# Mutating a minibinder against an arrestin-like domain

A tyrosine stands in a loop of the target, its ring offering a flat surface and its hydroxyl a hydrogen bond. The target is an arrestin-like N-terminal domain-containing protein from an unclassified Picosynechococcus, and the binder is a 63-residue miniprotein. Structures and outcomes here are computed, not measured, with each effect inferred from a prediction of the complex.

Target sequence: MIDLQLEQSQIALSHTLSGEFTWQPDNPDKEPKSAKVSMAWFTEGRGTRDYQTVVSQSIEPERLLKFRQRPFEFQLAVPYDAPLTYNGHMFRLMWEVEVRIVFPGIFRPKEKVTQIIQVVPH

Starting binder: PLTKEDYEAIKNALKAEGIDVKIIYDPEDGYGFNLLLRAAPNLTPVEILRRVDEAYDRQLALR

Here is the predicted structure of the unmutated complex.
């Protein structure tokens, strides 16, 4: 289980979003293969969804295991040239923060959580 | 609600601006567009979405 907390749900272009997560492993005996916290935007509407990861921070499994009992703090910089949140008639442009932990195994089991954010002008 | 002919007019107007969309139909949701943002490489994502909304609004005003 991953509990994700962001310091704010709205952020301006070129600013840095701060947050933290706590990780309680579903299976404490399994070591993660990889972990990442990322920020992406995507379109919502009808038809094909566009999804773009704009910034990510890889977390070494050793650090993640060290923090499984404490909050893991992170900061993600919103690029200056990223698109703003847009709420249109036909389509919306939305943003999210994702924490993803991947484990070894045949089907590459994972734990993840997402939270929606708003990106506004500077 | 707009007709199929209205959606064809919007598609044609957008194509003239370099934005290519596909008209889609679903029995429960009716007509709509499938849009790929990469179809207009000289425009930002929000610029594309705004032009789609503007073309829709222009067509709606004609009704």
């Amino acid at each position: 289980m991953i509990d994700l907390q962001l310091e704010q749900s709205q952020i301006a272009l070129s600013h840095t979003l701060s947050g933290e997560f706590t990780w309680q492993p579903d299976n404490p005996d399994k070591e993660p293969k990889s972990a990442k916290v990322s920020m992406a935007w995507f379109t919502e509407g009808r038809g094909t969804r566009d999804y773009q990861t704009v910034v990510s921070q890889s977390i070494e499994p050793e650090r993640l295991l060290k923090f499984r009992q404490r909050p893991f703090e992170f900061q993600l910089a919103v690029p200056y040239d990223a698109p703003l949140t847009y709420n249109g008639h036909m389509f919306r442009l939305m943003w999210e923060v994702e924490v993803r932990i991947v484990f070894p195994g045949i089907f590459r089991p994972k734990e993840k959580v997402t939270q929606i954010i708003q990106v506004v002008p500077h | 609600p707009l007709t199929k002919e209205d959606y064809e007019a919007i598609k044609n107007a957008l194509k003239a601006e370099g934005i290519d969309v596909k008209i889609i139909y679903d029995p429960e949701d009716g007509y709509g567009f499938n849009l790929l943002l990469r179809a207009a490489p000289n425009l930002t994502p929000v610029e594309i979405l705004r032009r789609v909304d503007e073309a829709y609004d222009r067509q709606l005003a004609l009704r």

That tyrosine is the target's Tyr86. The binder's second helix lies along its loop, while the binder's second strand meets another target loop, Arg46 to Thr48. Each round mutates the binder and compares the variant with the parent, the leading design at that point.

## Phe33Tyr, Arg50Trp and Asp53Phe

Strand residue Phe33 rests against target Met90 and Phe91. On the helix, Arg50 leans on target Tyr86, and Asp53 hydrogen-bonds to that tyrosine and the backbone of His89 and Met90. Do these mutations improve predicted recognition?

No, it worsens sharply, leaving no reliable pose. Phenylalanine cannot make the aspartate's hydrogen bonds, a plausible cause, though the mutations cannot be judged separately.

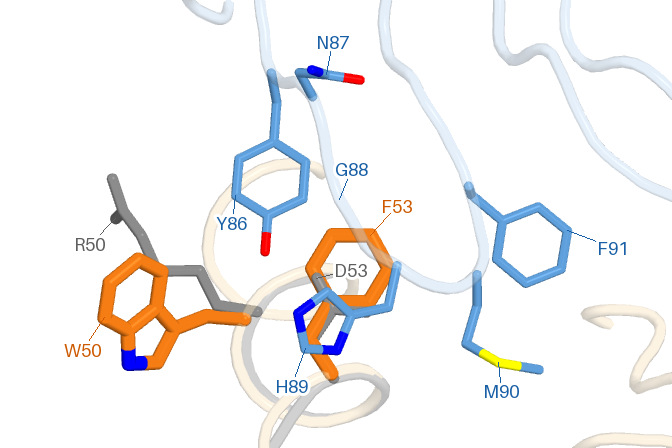
Asp53Phe and Arg50Trp are laid onto the parent's pose near target Tyr86, His89 and Met90, with old side chains gray, new ones orange and target residues blue. Each close-up shows one of several predicted models, with close polar atoms joined by dashes; the text goes by what most predictions agree on, which may be fewer bonds.

## Asp26Glu and Val52Arg

Asp26, on the first strand, grazes target Arg46, and Val52, on the helix, grazes target Met90 and Phe91. Can you say whether this pair raises predicted binding?

It doesn't; it lowers it greatly. The binder has no convincing placement, perhaps because a long, charged arginine suits those greasy neighbors poorly.

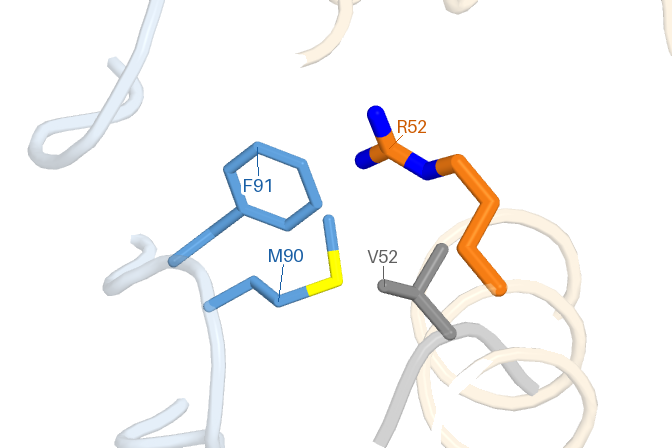
Val52Arg is shown beside target Met90 and Phe91.

## Phe33Lys, Leu36Pro and Leu49Ile

Phe33 covers target Met90 and Phe91, loop residue Leu36 touches target Thr48, and helix residue Leu49 nestles among target Tyr86, Phe91 and Leu93. Should someone ordering this variant expect better or worse binding?

Far worse; predicted binding drops and the pose is uncertain. Lysine brings charge to a hydrophobic patch, proline constrains the backbone and isoleucine branches earlier than leucine. Any could contribute.

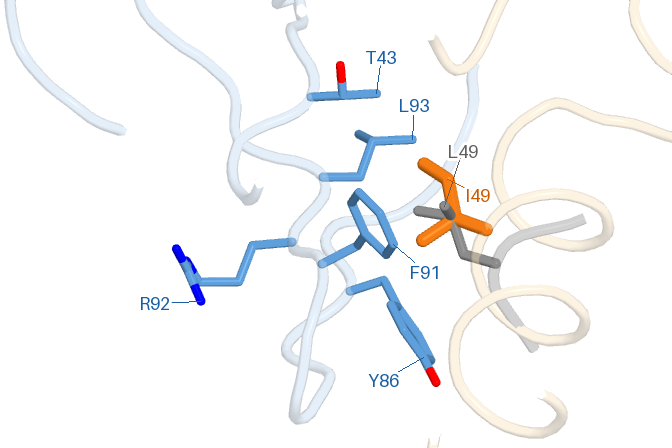
Leu49Ile is shown among target Tyr86, Phe91 and Leu93.

## Phe33Tyr and Leu36Asn

Phe33 lies against target Met90 and Phe91, and Leu36 against target Thr48. Does making both more polar improve modelled recognition?

No, it worsens. Tyr33 keeps Met90 and forms a backbone hydrogen bond with target Arg46 but loses Phe91, while Asn36 has no lasting contact. The hydroxyl may suit the hydrophobic patch poorly, though its effect is not isolated.

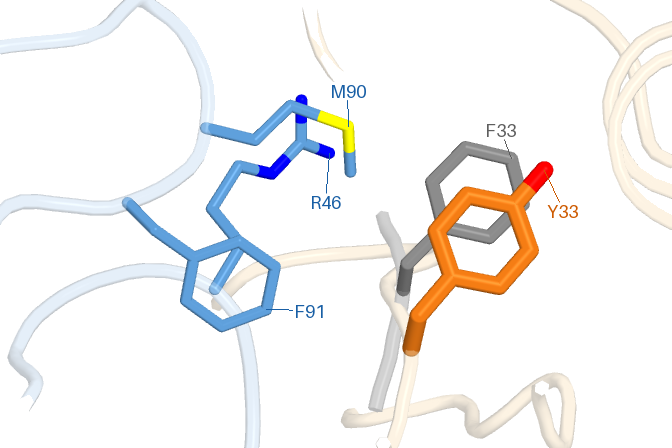
Phe33Tyr is shown with target Arg46, Met90 and Phe91.

## Gly30Asp, Asn34Gln and Asp53Leu

On the second strand, Gly30 makes a backbone hydrogen bond to target Arg46, and Asn34 hydrogen-bonds to target Thr48. Asp53 bonds to the target's Tyr86 loop. Is binding expected to rise?

It isn't; it falls steeply, and no dependable pose emerges. Leucine has roughly aspartate's shape without its hydrogen bonding, and glutamine's extra length may misplace the amide.

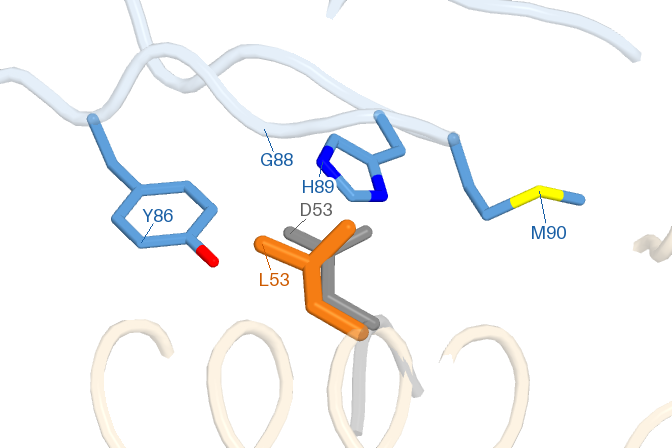
Asp53Leu is laid onto the parent's pose beside target Tyr86, His89 and Met90.

## Tyr25Glu and Arg50Ile

Tyr25, on the first strand, only brushes target Arg46, while Arg50 lies against target Tyr86. Would this variant be a better or worse order than the parent?

Much worse, by prediction, with no settled pose. Isoleucine lacks arginine's reach and the flat, charged tip that can pair with a ring. Losing Tyr25 could also unsettle the binder's fold.

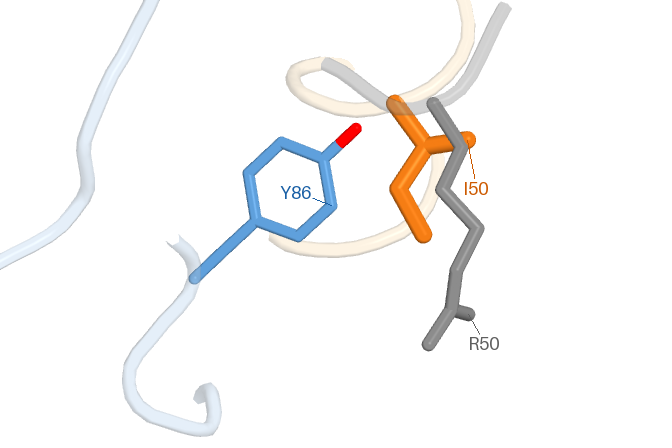
Arg50Ile is shown next to target Tyr86.

## Gly30Ala and Leu49Met

Gly30 bonds through its backbone to target Arg46, and Leu49 sits among target Tyr86, Phe91 and Leu93. Do these substitutions improve computed recognition?

No, it deteriorates badly, and the arrangement becomes uncertain. Glycine may allow a backbone shape that alanine resists, or flexible methionine may fill the hydrophobic patch less snugly.

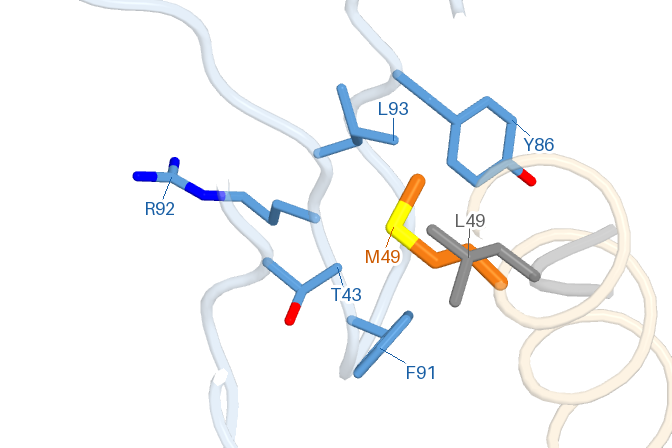
Leu49Met is shown among target Tyr86, Phe91 and Leu93.

## Gly30Trp and Val46Ala

Gly30 meets target Arg46, and the binder's Val46, early in the helix, touches target Tyr86. Can you tell whether predicted binding goes up?

It doesn't; it goes far down, without a credible pose. Tryptophan could strain the backbone or crowd its neighbors, while alanine offers Tyr86 less surface.

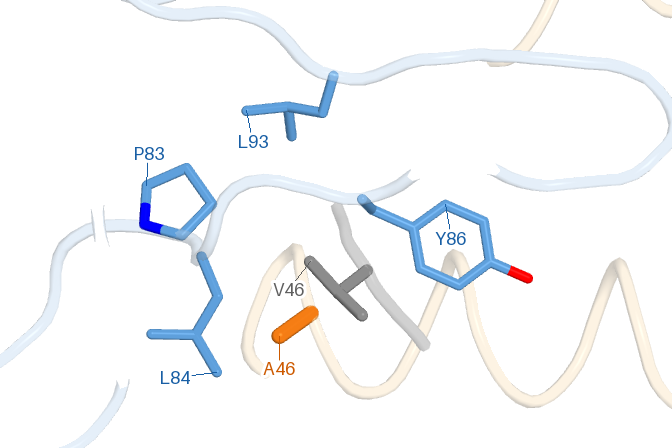
Val46Ala is shown near target Pro83, Leu84 and Tyr86.

## Leu35Tyr, Asp53Tyr and Tyr56Leu

Strand residue Leu35 touches target Phe91, Asp53 bonds to the target's Tyr86 loop, and helix residue Tyr56 rests on target Met90. If you order this variant, should you expect better or worse binding?

Far worse; the prediction no longer places the binder with confidence. As in earlier Asp53 variants, lost hydrogen bonds are a reasonable suspect, although the accompanying mutations may share the blame.

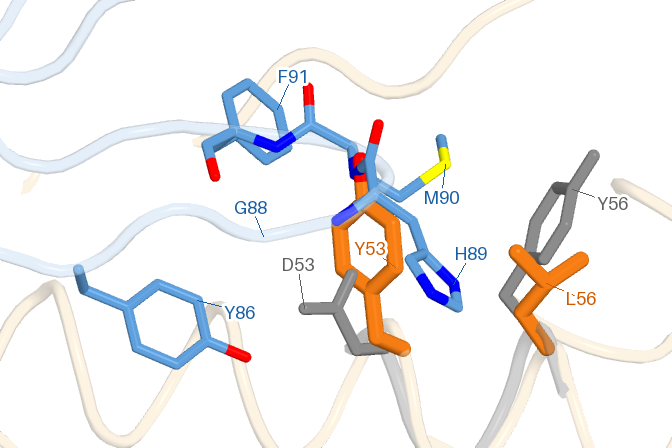
Asp53Tyr and Tyr56Leu are laid onto the parent's pose near target Tyr86, His89 and Met90.

## Ile23Val and Tyr56Ser

Ile23, on the first strand, has no regular contact with the target, while Tyr56 leans on target Met90. Does shrinking both improve predicted recognition?

Yes, it improves, and this variant becomes the parent. Ser56 still touches Met90, and the binder's Leu2 and Tyr7 now reach it too. Removing the ring may let them close in, though Ile23Val could also contribute.

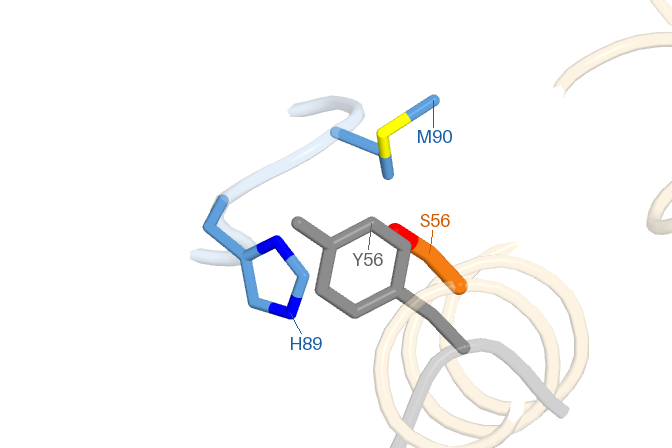
Tyr56Ser is shown beside target His89 and Met90.

## Asn34Leu and Arg50Tyr

In the new parent, Asn34 hydrogen-bonds to target Thr48, and Arg50 lies along target Tyr86. Will this pair raise modelled binding?

It won't; it lowers it drastically, leaving no trustworthy pose. Leucine's side chain cannot bond to the threonine, and tyrosine gives up arginine's charge and flexibility. Either loss might matter.

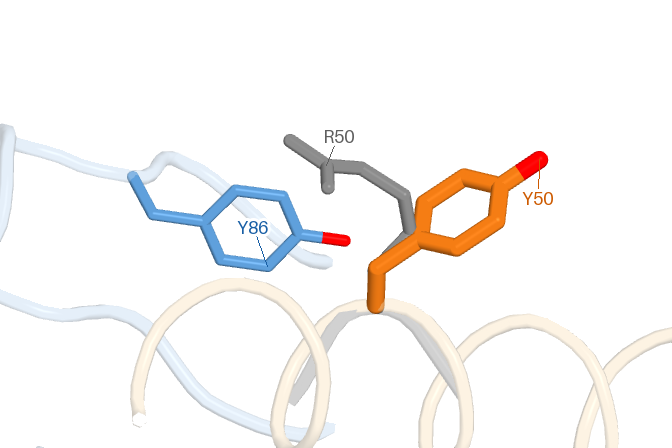
Arg50Tyr is laid onto the parent's pose next to target Tyr86.

## Leu49Trp and Arg50Met

Both helix residues touch target Tyr86, and Leu49 also reaches target Phe91 and Leu93. Is this a better or worse candidate to order?

Much worse; expected binding drops and the pose is unresolved. Tryptophan may be too large for leucine's space, and methionine keeps much of arginine's length but none of its charge.

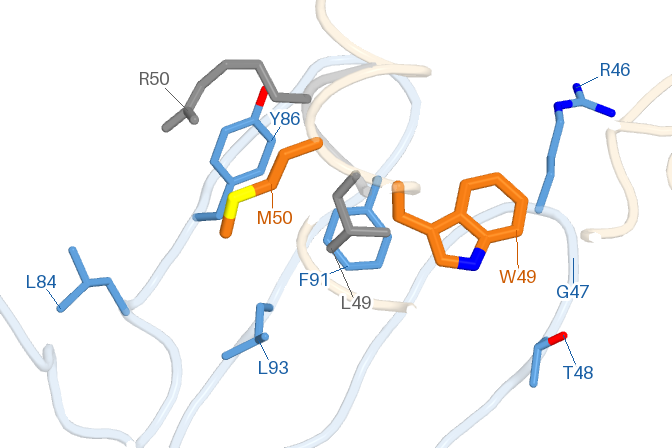
Leu49Trp and Arg50Met are shown near target Tyr86, Phe91 and Leu93.

## Leu49Val and Asp53Gln

Leu49 meets target Tyr86, Phe91 and Leu93, while Asp53 bonds to target Tyr86 and the backbone of His89 and Met90. Does this pair improve computed recognition?

No, it worsens greatly, with no firm placement. Valine may leave a gap. Glutamine can hydrogen-bond but is longer and neutral, so polarity alone may not suffice.

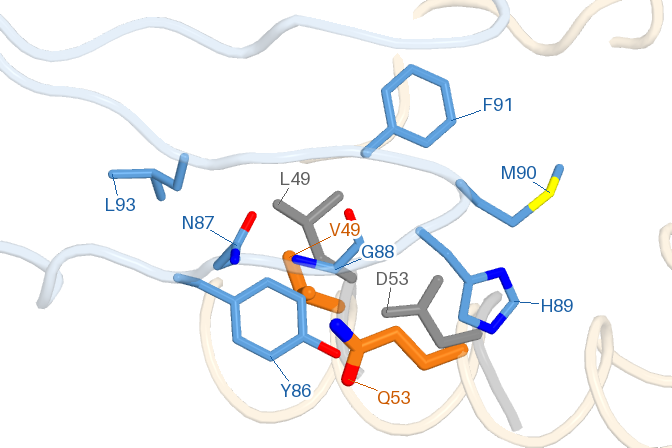
Asp53Gln and Leu49Val are laid onto the parent's pose among target Tyr86, His89, Met90 and Phe91.

## Ala9Val and Leu36Asn

Ala9, in the first helix, makes no consistent target contact, and Leu36 now just skims target Asp50. Can you say whether predicted binding rises?

It does, and both mutations pass into the parent. Neither new residue holds a target contact, and the binder's Asp53 loses its bond to the backbone of target His89, so contacts do not explain the gain. Leu36Asn also appeared in a weaker variant with Phe33Tyr, which casts suspicion on that tyrosine, although the parent differed.

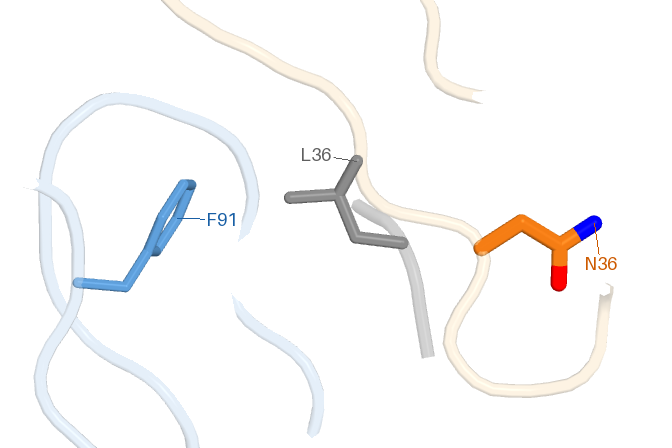
Leu36Asn is shown with target Phe91.

## Asp20Glu and Pro41Ala

Asp20 and Pro41 sit in binder loops, neither in regular contact with the target. Would you expect this variant to bind better or worse if ordered?

Neither; predicted binding is about the same, and the parent stays. The replacements also stay clear of the target, which probably explains the indifference.

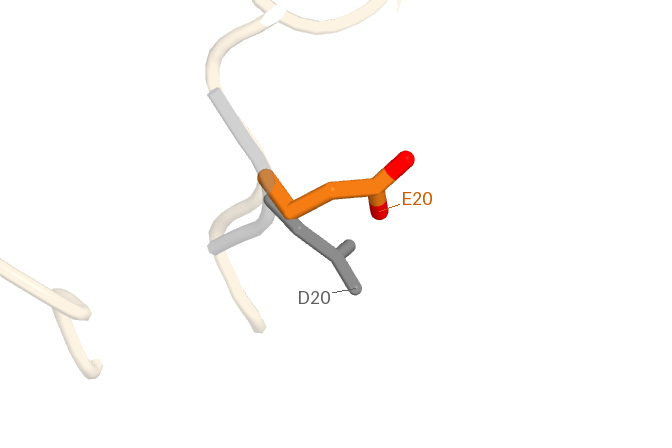
Asp20Glu is shown with no target residue close enough to draw.

## Lys11Ala, Asp20Glu and Ala39Gln

Lys11 lies in the first helix, and Asp20 and Ala39 in loops, all without sustained target contact. Do these mutations improve modelled recognition?

Yes, it improves, and all are kept. The new residues make no lasting target contacts either, so the cause is unclear. Alanine favors helices and might steady the fold, but no single mutation can be credited.

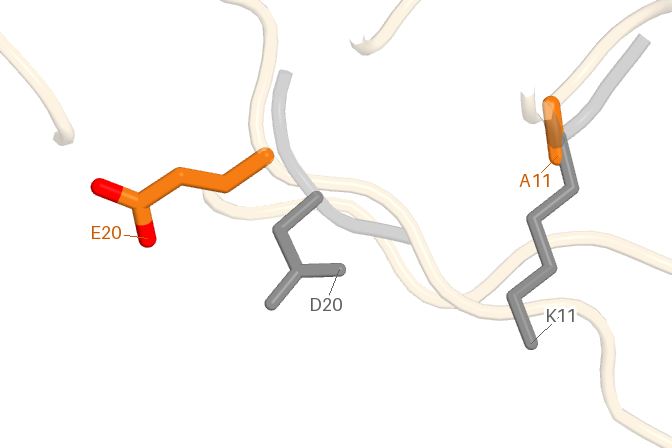
Lys11Ala and Asp20Glu are shown with no target residue close enough to draw.

## What does this target want from a binder?

The best design carries Ala9Val, Lys11Ala, Asp20Glu, Ile23Val, Leu36Asn, Ala39Gln and Tyr56Ser. It has a confidently modelled interface and is predicted to bind far better than the start.

Final binder: PLTKEDYEVIANALKAEGIEVKVIYDPEDGYGFNLNLRQAPNLTPVEILRRVDEASDRQLALR

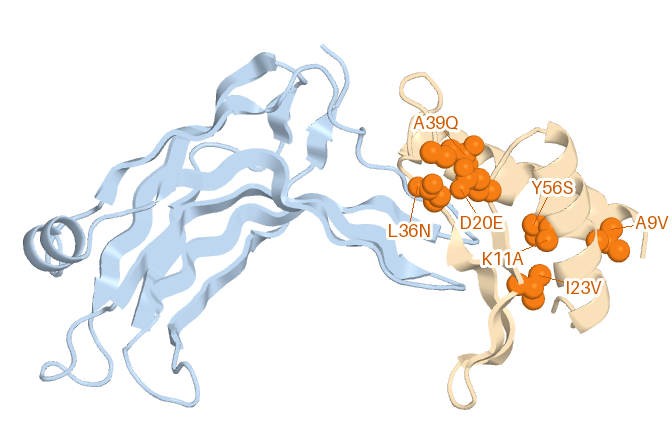
The final complex is shown with the target pale blue, the binder pale orange and side chains that differ from the start as orange spheres.

The predictions favor keeping the central contacts, though every round combined mutations, so single-position preferences remain inferences. On the helix, that means leucine at 49 against target Tyr86, Phe91 and Leu93, arginine at 50 along Tyr86, and a short carboxylate at 53 bonding to Tyr86 and the Met90 backbone. The binder's Val46 and Val52 add compact hydrophobic contacts, its Asp57 bonds to target His89, and its Leu37 and Pro45 cover target Trp41.

On the strand, the predictions favor glycine at 30, phenylalanine at 33 against target Met90 and Phe91, and asparagine at 34 bonding to target Thr48, with backbone hydrogen bonds to the target's Arg46 loop. A small residue at 56 appears to suit target Met90, which the binder's Leu2 and Tyr7 also reach.

The changes to avoid are reshaping Leu49, replacing Gly30, stripping the charge from Arg50 or Asp53, and putting polar or charged groups against target Met90 and Phe91 at positions 33 and 52. The predicted gains come instead from variants altered at the rim of the interface or away from it.